# Mutations in a minibinder against a lumazine-binding protein from Desulforamulus aeronauticus

Target sequence: MLILGLDLLIFQLGPNTYEKYILRKHIEKVMFVCNNYSWENYSGKEGMEFFSKDMQRILYLNDIKYNIQYIKENKVISKGYIDRINDIKTDGKKAQISLVSRRIITDIKSTADFKTLMVISLYKENNKWIIDNIIFSKKEVL

Starting binder: MKEKISKKELIERLEELEEMLESGEITPAEHYKETKELANKPNSGGAAYLFSNIIEYLEEKEKK

Folding the sequences together gives this model.
Amino acid sequence: MLILGLDLLIFQLGPNTYEKYILRKHIEKVMFVCNNYSWENYSGKEGMEFFSKDMQRILYLNDIKYNIQYIKENKVISKGYIDRINDIKTDGKKAQISLVSRRIITDIKSTADFKTLMVISLYKENNKWIIDNIIFSKKEVL
Amino acid sequence: MKEKISKKELIERLEELEEMLESGEITPAEHYKETKELANKPNSGGAAYLFSNIIEYLEEKEKK
């Protein structure tokens, strides 16, 4: 068995299909790393390498400095999932992914469970996909 | 009206808000409100989503 069945199928469907498979695996990793944490291990830097330098700066300035203390004091646990991927568009150098994410956030008193539609823009740099923009729609409470 | 903000302009505004907070010109509550409004502008970036889920969760708790 020289090739996994999934890899063979992707190869037969053409280059854009292969890149879409790579992007799917990549965004699954990004969402897993960024949205799954516990107050015991949260540093605020998880998954920064997936973002452009400008987005890394925005992340730092907008959230990280102020949320770390809250997360630890309230014993916050976040679980994140991709509920579904709606579409992946790419020319091999730039990409846009439309997906619905789901997060379940728990602290010492309560739990919130919600979905968010996301449109993620990426570019390839040094053979790695880098996120350069994300647009959200309204959060939904389940 | 509807103004798009570039990532570089967003960074500059966030840096200004950080300086104002550190100097005491604004309160932490004012800083949170201003940064959230900037994060909701077009091209504000996914940073607001990855961490704003915590912020939105906090807002829901405050309504109770």

All structures and binding effects described here are computed, not measured.

## 1. A48G and Y57V

These mutations remove the methyl group of binder Ala48 (helix 3) and the ring of Tyr57 (helix 4). The starting design has no reliable modelled placement on the target, so neither residue has known partners. The variant is predicted to perform like the starting design. Its position is equally uncertain, and both mutations are dropped.

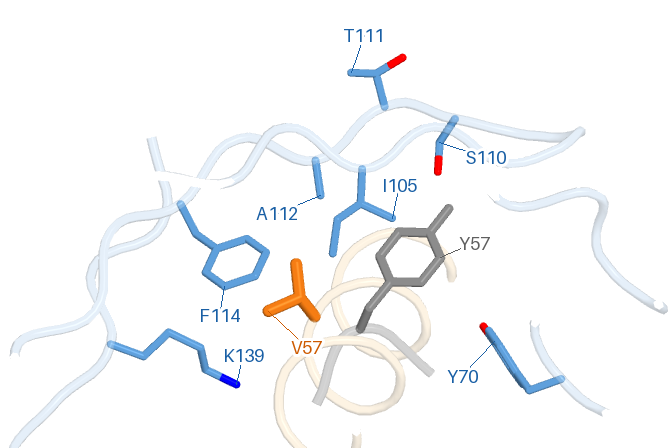
Y57V (old side chain gray, new orange) is shown with target residues in blue, including Tyr70, Ile105 and Phe114. Throughout, dashed lines are the polar contacts of just the one model drawn; the text follows the consensus of the predictions, so the two can differ.

## 2. K8R and L10I

In binder helix 1, Lys8 becomes another basic residue and Leu10 its isomer, neither having established contacts. Compared with the starting design, predicted binding is about the same. Ile10 rests against target Ile58, while Arg8 finds no consistent partner. Neither mutation is kept.

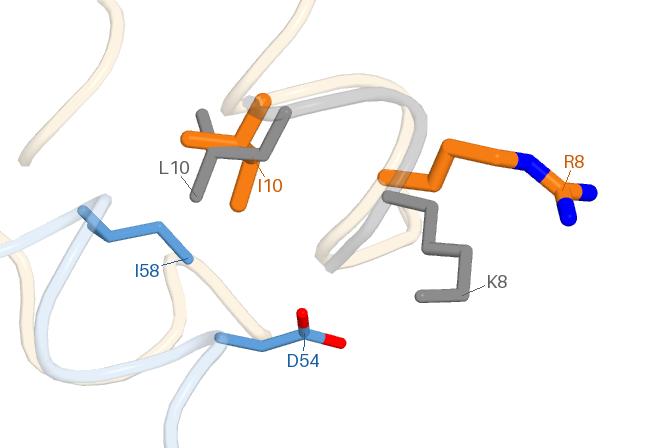
L10I and K8R are shown with target Asp54 and Ile58.

## 3. L14V

Binder Leu14, in helix 1 and without known partners, is shortened to valine. Set against the starting design, the variant is a weaker predicted binder and is discarded. No dependable contacts explain this, although valine generally suits helices less well than leucine.

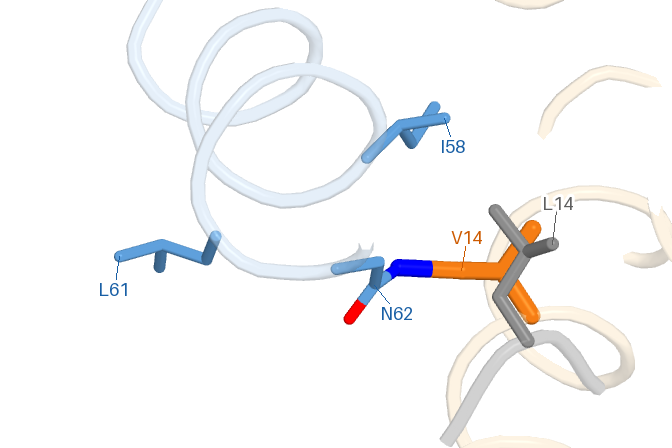
L14V is shown with target Ile58, Leu61 and Asn62.

## 4. I55T

Threonine introduces a hydroxyl at binder Ile55, a helix 4 residue with no assigned contacts. The computed performance is close to that of the starting design. The binder's placement stays unresolved, and Ile55 remains.

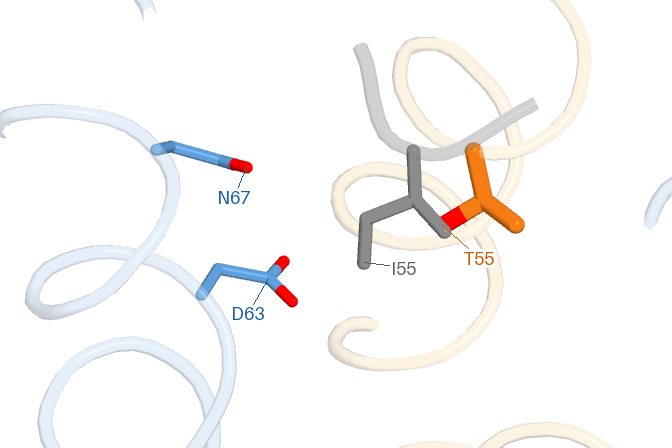
I55T is shown with target Asp63 and Asn67.

## 5. A39E

Binder Ala39, in helix 2 and without defined partners, gains length and a negative charge. The variant and the starting design are expected to bind similarly. No binding position emerges, and the mutation is dropped.

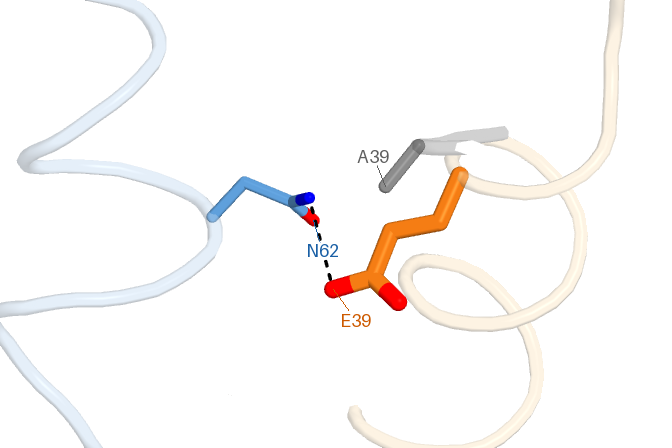
A39E is shown with target Asn62.

## 6. K61Q

Glutamine removes the charge of binder Lys61 in helix 4, whose contacts are undetermined. The variant is a roughly equivalent binder in the prediction. Its docking is still uncertain, so Lys61 stays.

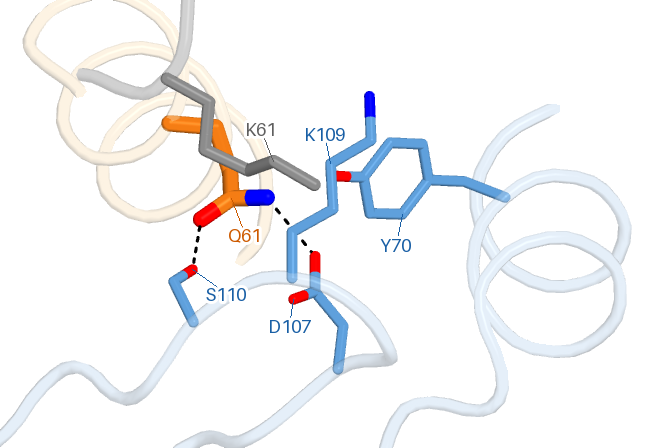
K61Q is shown with target Tyr70, Asp107, Lys109 and Ser110.

## 7. L10I and E22Q

L10I is now paired with neutralization of binder Glu22, also in helix 1 and likewise without known partners. The pair is predicted to perform like the starting design. This time Ile10 cannot be placed against the target, and neither mutation is retained.

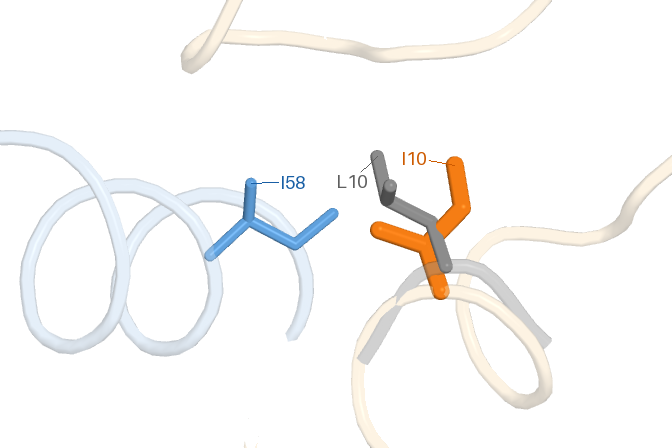
L10I is shown with target Ile58.

## 8. I11V and A39D

Binder Ile11 (helix 1) loses a carbon and Ala39 (helix 2) becomes acidic, with no contacts established for either. Relative to the starting design, the variant is expected to bind more weakly and is rejected. Without a settled complex, the loss cannot be traced to either mutation.

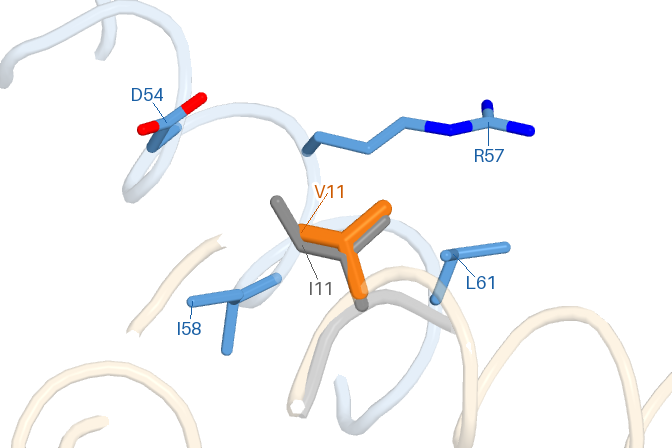
I11V is shown with target Asp54, Arg57, Ile58 and Leu61.

## 9. N43S

Binder Asn43, a loop residue with no known partner, becomes the smaller serine. The variant's modelled binding is comparable to that of the starting design. Ser43 only grazes target Ile135, probably too lightly to matter, and is not kept.

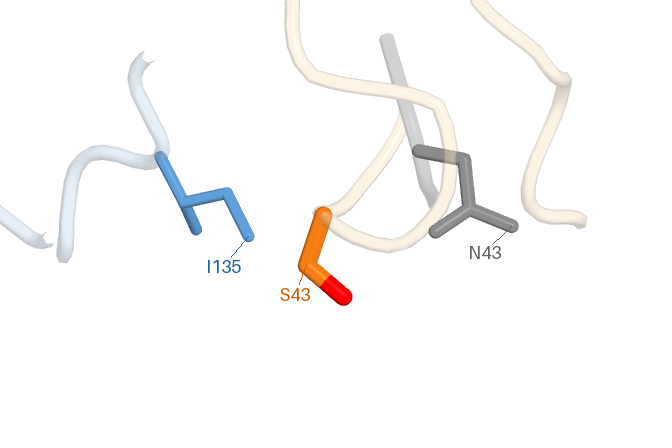
N43S is shown with target Ile135, with the old binder laid onto the new pose.

## 10. I11F

An aromatic ring replaces binder Ile11 in helix 1, where contacts remain undefined. The variant is predicted to underperform the starting design and is set aside. It offers no trustworthy interface from which to infer a cause.

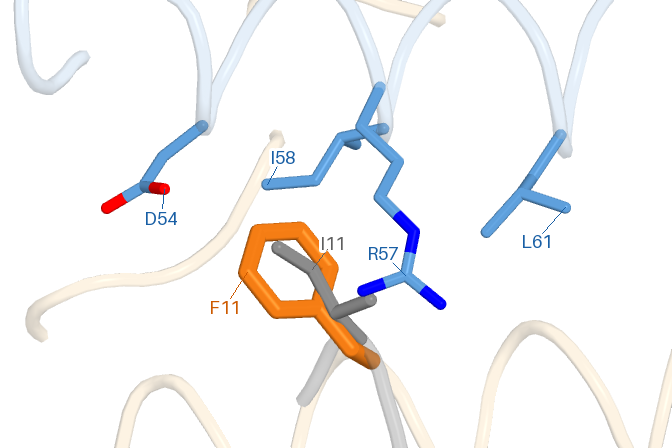
I11F is shown with target Asp54, Arg57, Ile58 and Leu61.

## 11. A48L and F51T

In binder helix 3, Ala48 grows and Phe51 becomes small and polar, neither having assigned partners. Predicted binding is about the same as for the starting design. The complex remains unresolved, and both mutations are dropped.

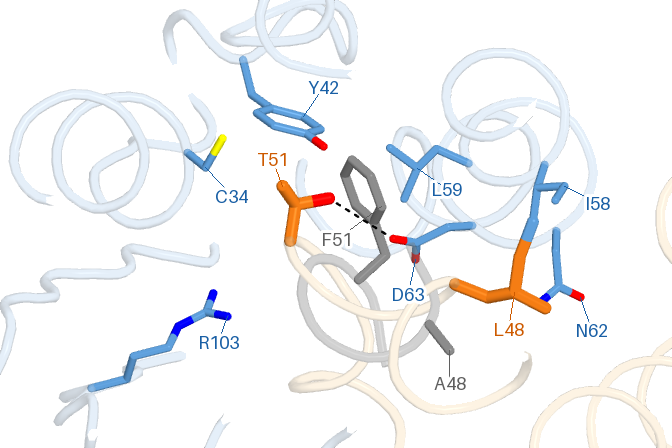
F51T and A48L are shown with target residues including Cys34, Leu59, Asn62 and Arg103.

## 12. L50F and N53G

Binder Leu50 (helix 3) becomes aromatic, and Asn53, in the following loop, loses its side chain. Neither has established contacts beforehand. Set against the starting design, the variant is a stronger predicted binder and becomes the best design so far.

The binder now has a defined position. Phe50 nestles among target Val30, Met31, Cys34, Phe51, Met118 and Ile134, and its backbone hydrogen-bonds to target Asn35 and Arg103. Gly53 only brushes target Asp63, Arg103, Ile105 and Phe114. The ring plausibly fills a hydrophobic pocket while glycine eases a close approach, but their contributions cannot be separated.

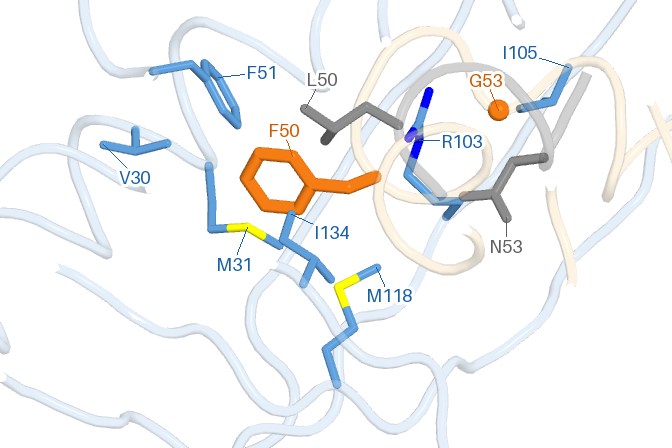
L50F and N53G are shown with target residues including Met31, Phe51, Arg103, Met118 and Ile134.

## 13. F51D

Aspartate replaces binder Phe51 in helix 3. The ring lies against target Cys34, Gly47, Met48, Phe51, Leu59 and Ile64, and the backbone hydrogen-bonds to target Arg103. The variant is predicted to underperform the best design so far and is discarded.

Asp51 forms a salt bridge with target Arg103 and a hydrogen bond to Tyr37, but the ring's packing disappears and the binder shifts. Binder Leu14 reaches target Ile58, while binder Lys7, Ala47 and Phe50 lose contacts with target Met55, Leu59 and Asn35, respectively. The new polar bonds probably cannot compensate for vacating a largely nonpolar pocket.

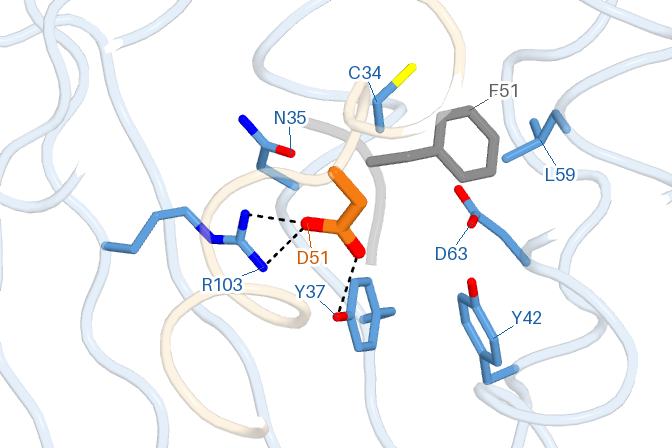
F51D is shown with target residues including Cys34, Tyr37, Leu59 and Arg103.

## 14. L10I and F51Y

Binder Leu10, which touches target Ile58 from helix 1, becomes isoleucine. Binder Phe51, in the pocket lined by target Cys34, Met48, Leu59 and Ile64, gains a hydroxyl. Compared with the best design so far, the variant is expected to bind more tightly, and both mutations are carried forward.

Tyr51 keeps much of the ring's packing and adds hydrogen bonds to the backbone of target Gly44 and Glu46. Ile10 still touches target Ile58, now joined by binder Leu14, while binder Phe50 loses its bond to target Asn35. Tyrosine seems suited to a nonpolar pocket with a polar edge, although no variant tests it without L10I.

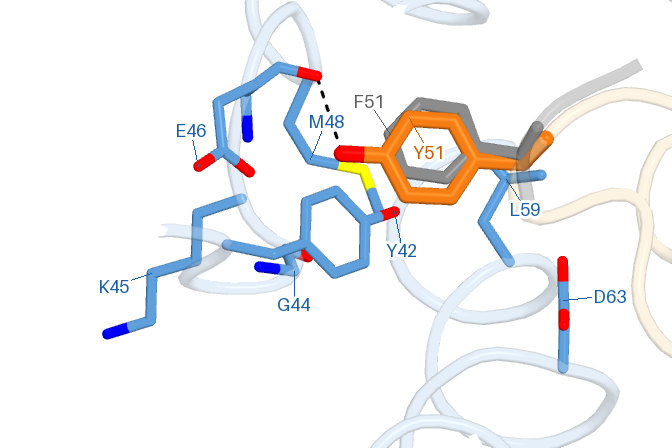
F51Y is shown with target residues including Gly44, Glu46, Met48 and Leu59.

## 15. K7R

Arginine replaces binder Lys7 in helix 1. The lysine lies along target Asp54, Met55 and Ile58, forms a salt bridge with Asp132 and hydrogen-bonds to that residue's backbone. The variant is a stronger predicted binder than the best design so far and takes its place.

Arg7 retains these contacts except the one with Met55. Elsewhere, binder Glu22 pairs with target Lys65, binder Gly45 forms a backbone hydrogen bond with target Ile134, and binder Ala47 meets target Ile58. Binder Lys8 and Ile10 lose target Asp54 and Ile58, respectively. Arginine's broad guanidinium group may suit this acidic patch, but its own contacts do not explain the gain.

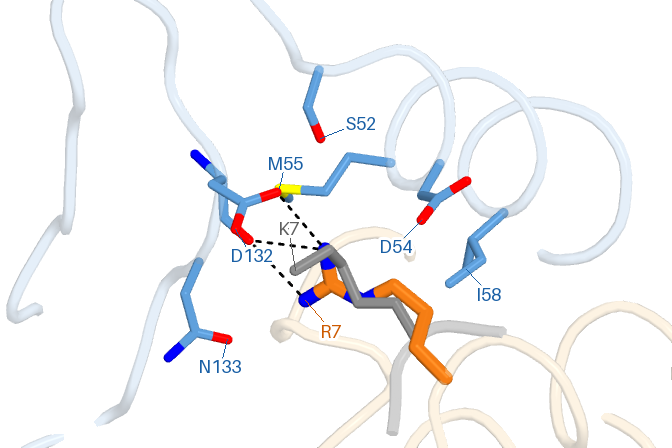
K7R is shown with target residues including Asp54, Met55, Ile58 and Asp132.

## 16. E60W

Binder Glu60, which touches target Phe114 from helix 4, becomes tryptophan. The variant is predicted to outperform the best design so far, and the mutation is kept.

Trp60 covers target Ser110, Thr111, Ala112 and Phe114. Nearby, binder Tyr57 gains packing with target Tyr70 and Phe114, and binder Lys61 hydrogen-bonds to Tyr70. Binder Tyr51 and Glu56 lose contact with target Phe51 and Thr116, respectively. The indole probably buries this uncharged surface better than a carboxylate can, helping to seat helix 4.

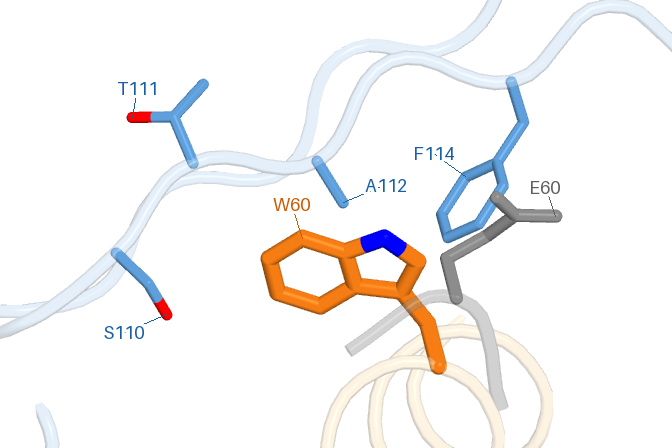
E60W is shown with target Ser110, Thr111, Ala112 and Phe114.

## 17. S44V

Valine replaces binder Ser44, a loop residue in marginal contact with target Ile58. Relative to the best design so far, the variant is expected to bind far more weakly and is rejected.

Val44 only skims target Asn133 and Ile134. Binder Gly45 loses its backbone bond to target Ile134, binder Thr35 loses its bond to target Asn62, and binder Ala47 moves from target Ile58 to Met55. Binder Lys8 and Tyr49 gain polar contacts with target Asp54 and Lys138, respectively. The branched side chain may distort the loop and so disrupt its backbone pairing.

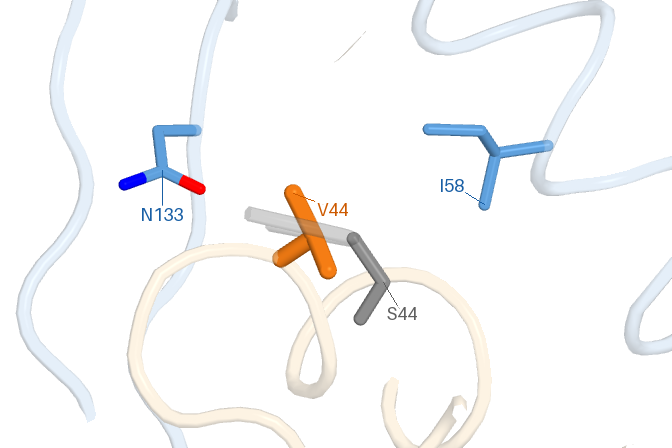
S44V is shown with target Ile58 and Asn133.

## 18. The final design and what the target favors

The best design overall is variant 16, carrying K7R, L10I, L50F, F51Y, N53G and E60W. It is predicted to bind far better than the starting design, with a confidently modelled interface.

Final binder: MKEKISRKEIIERLEELEEMLESGEITPAEHYKETKELANKPNSGGAAYFYSGIIEYLEWKEKK

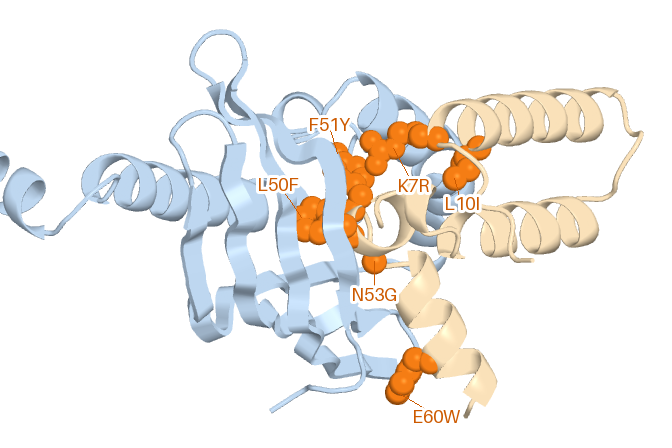
The final complex is shown with the target pale blue, the binder pale orange and the mutated side chains as orange spheres.

The predictions favor aromatic anchors at binder positions 50 and 51: phenylalanine against target Met31, Phe51, Met118 and Ile134, and tyrosine reaching the backbone of target Gly44 and Glu46. These come with glycine at binder position 53, which was never tested alone. Helix 4 benefits from tryptophan at position 60, beside Tyr57, over target Ala112 and Phe114.

In helix 1, the models prefer arginine at position 7, facing target Asp132. Binder Ile11 and Leu14 supply nonpolar packing on target Ile58, while binder Glu15, Glu18 and Lys61 complement the charges of target Arg57, Lys65 and Asp107, respectively.

The predictions argue against aspartate at binder position 51, phenylalanine at 11, valine at 14, the I11V and A39D pair, and especially valine at 44. Neutral results obtained before the binder has a defined position say little about what the final interface tolerates.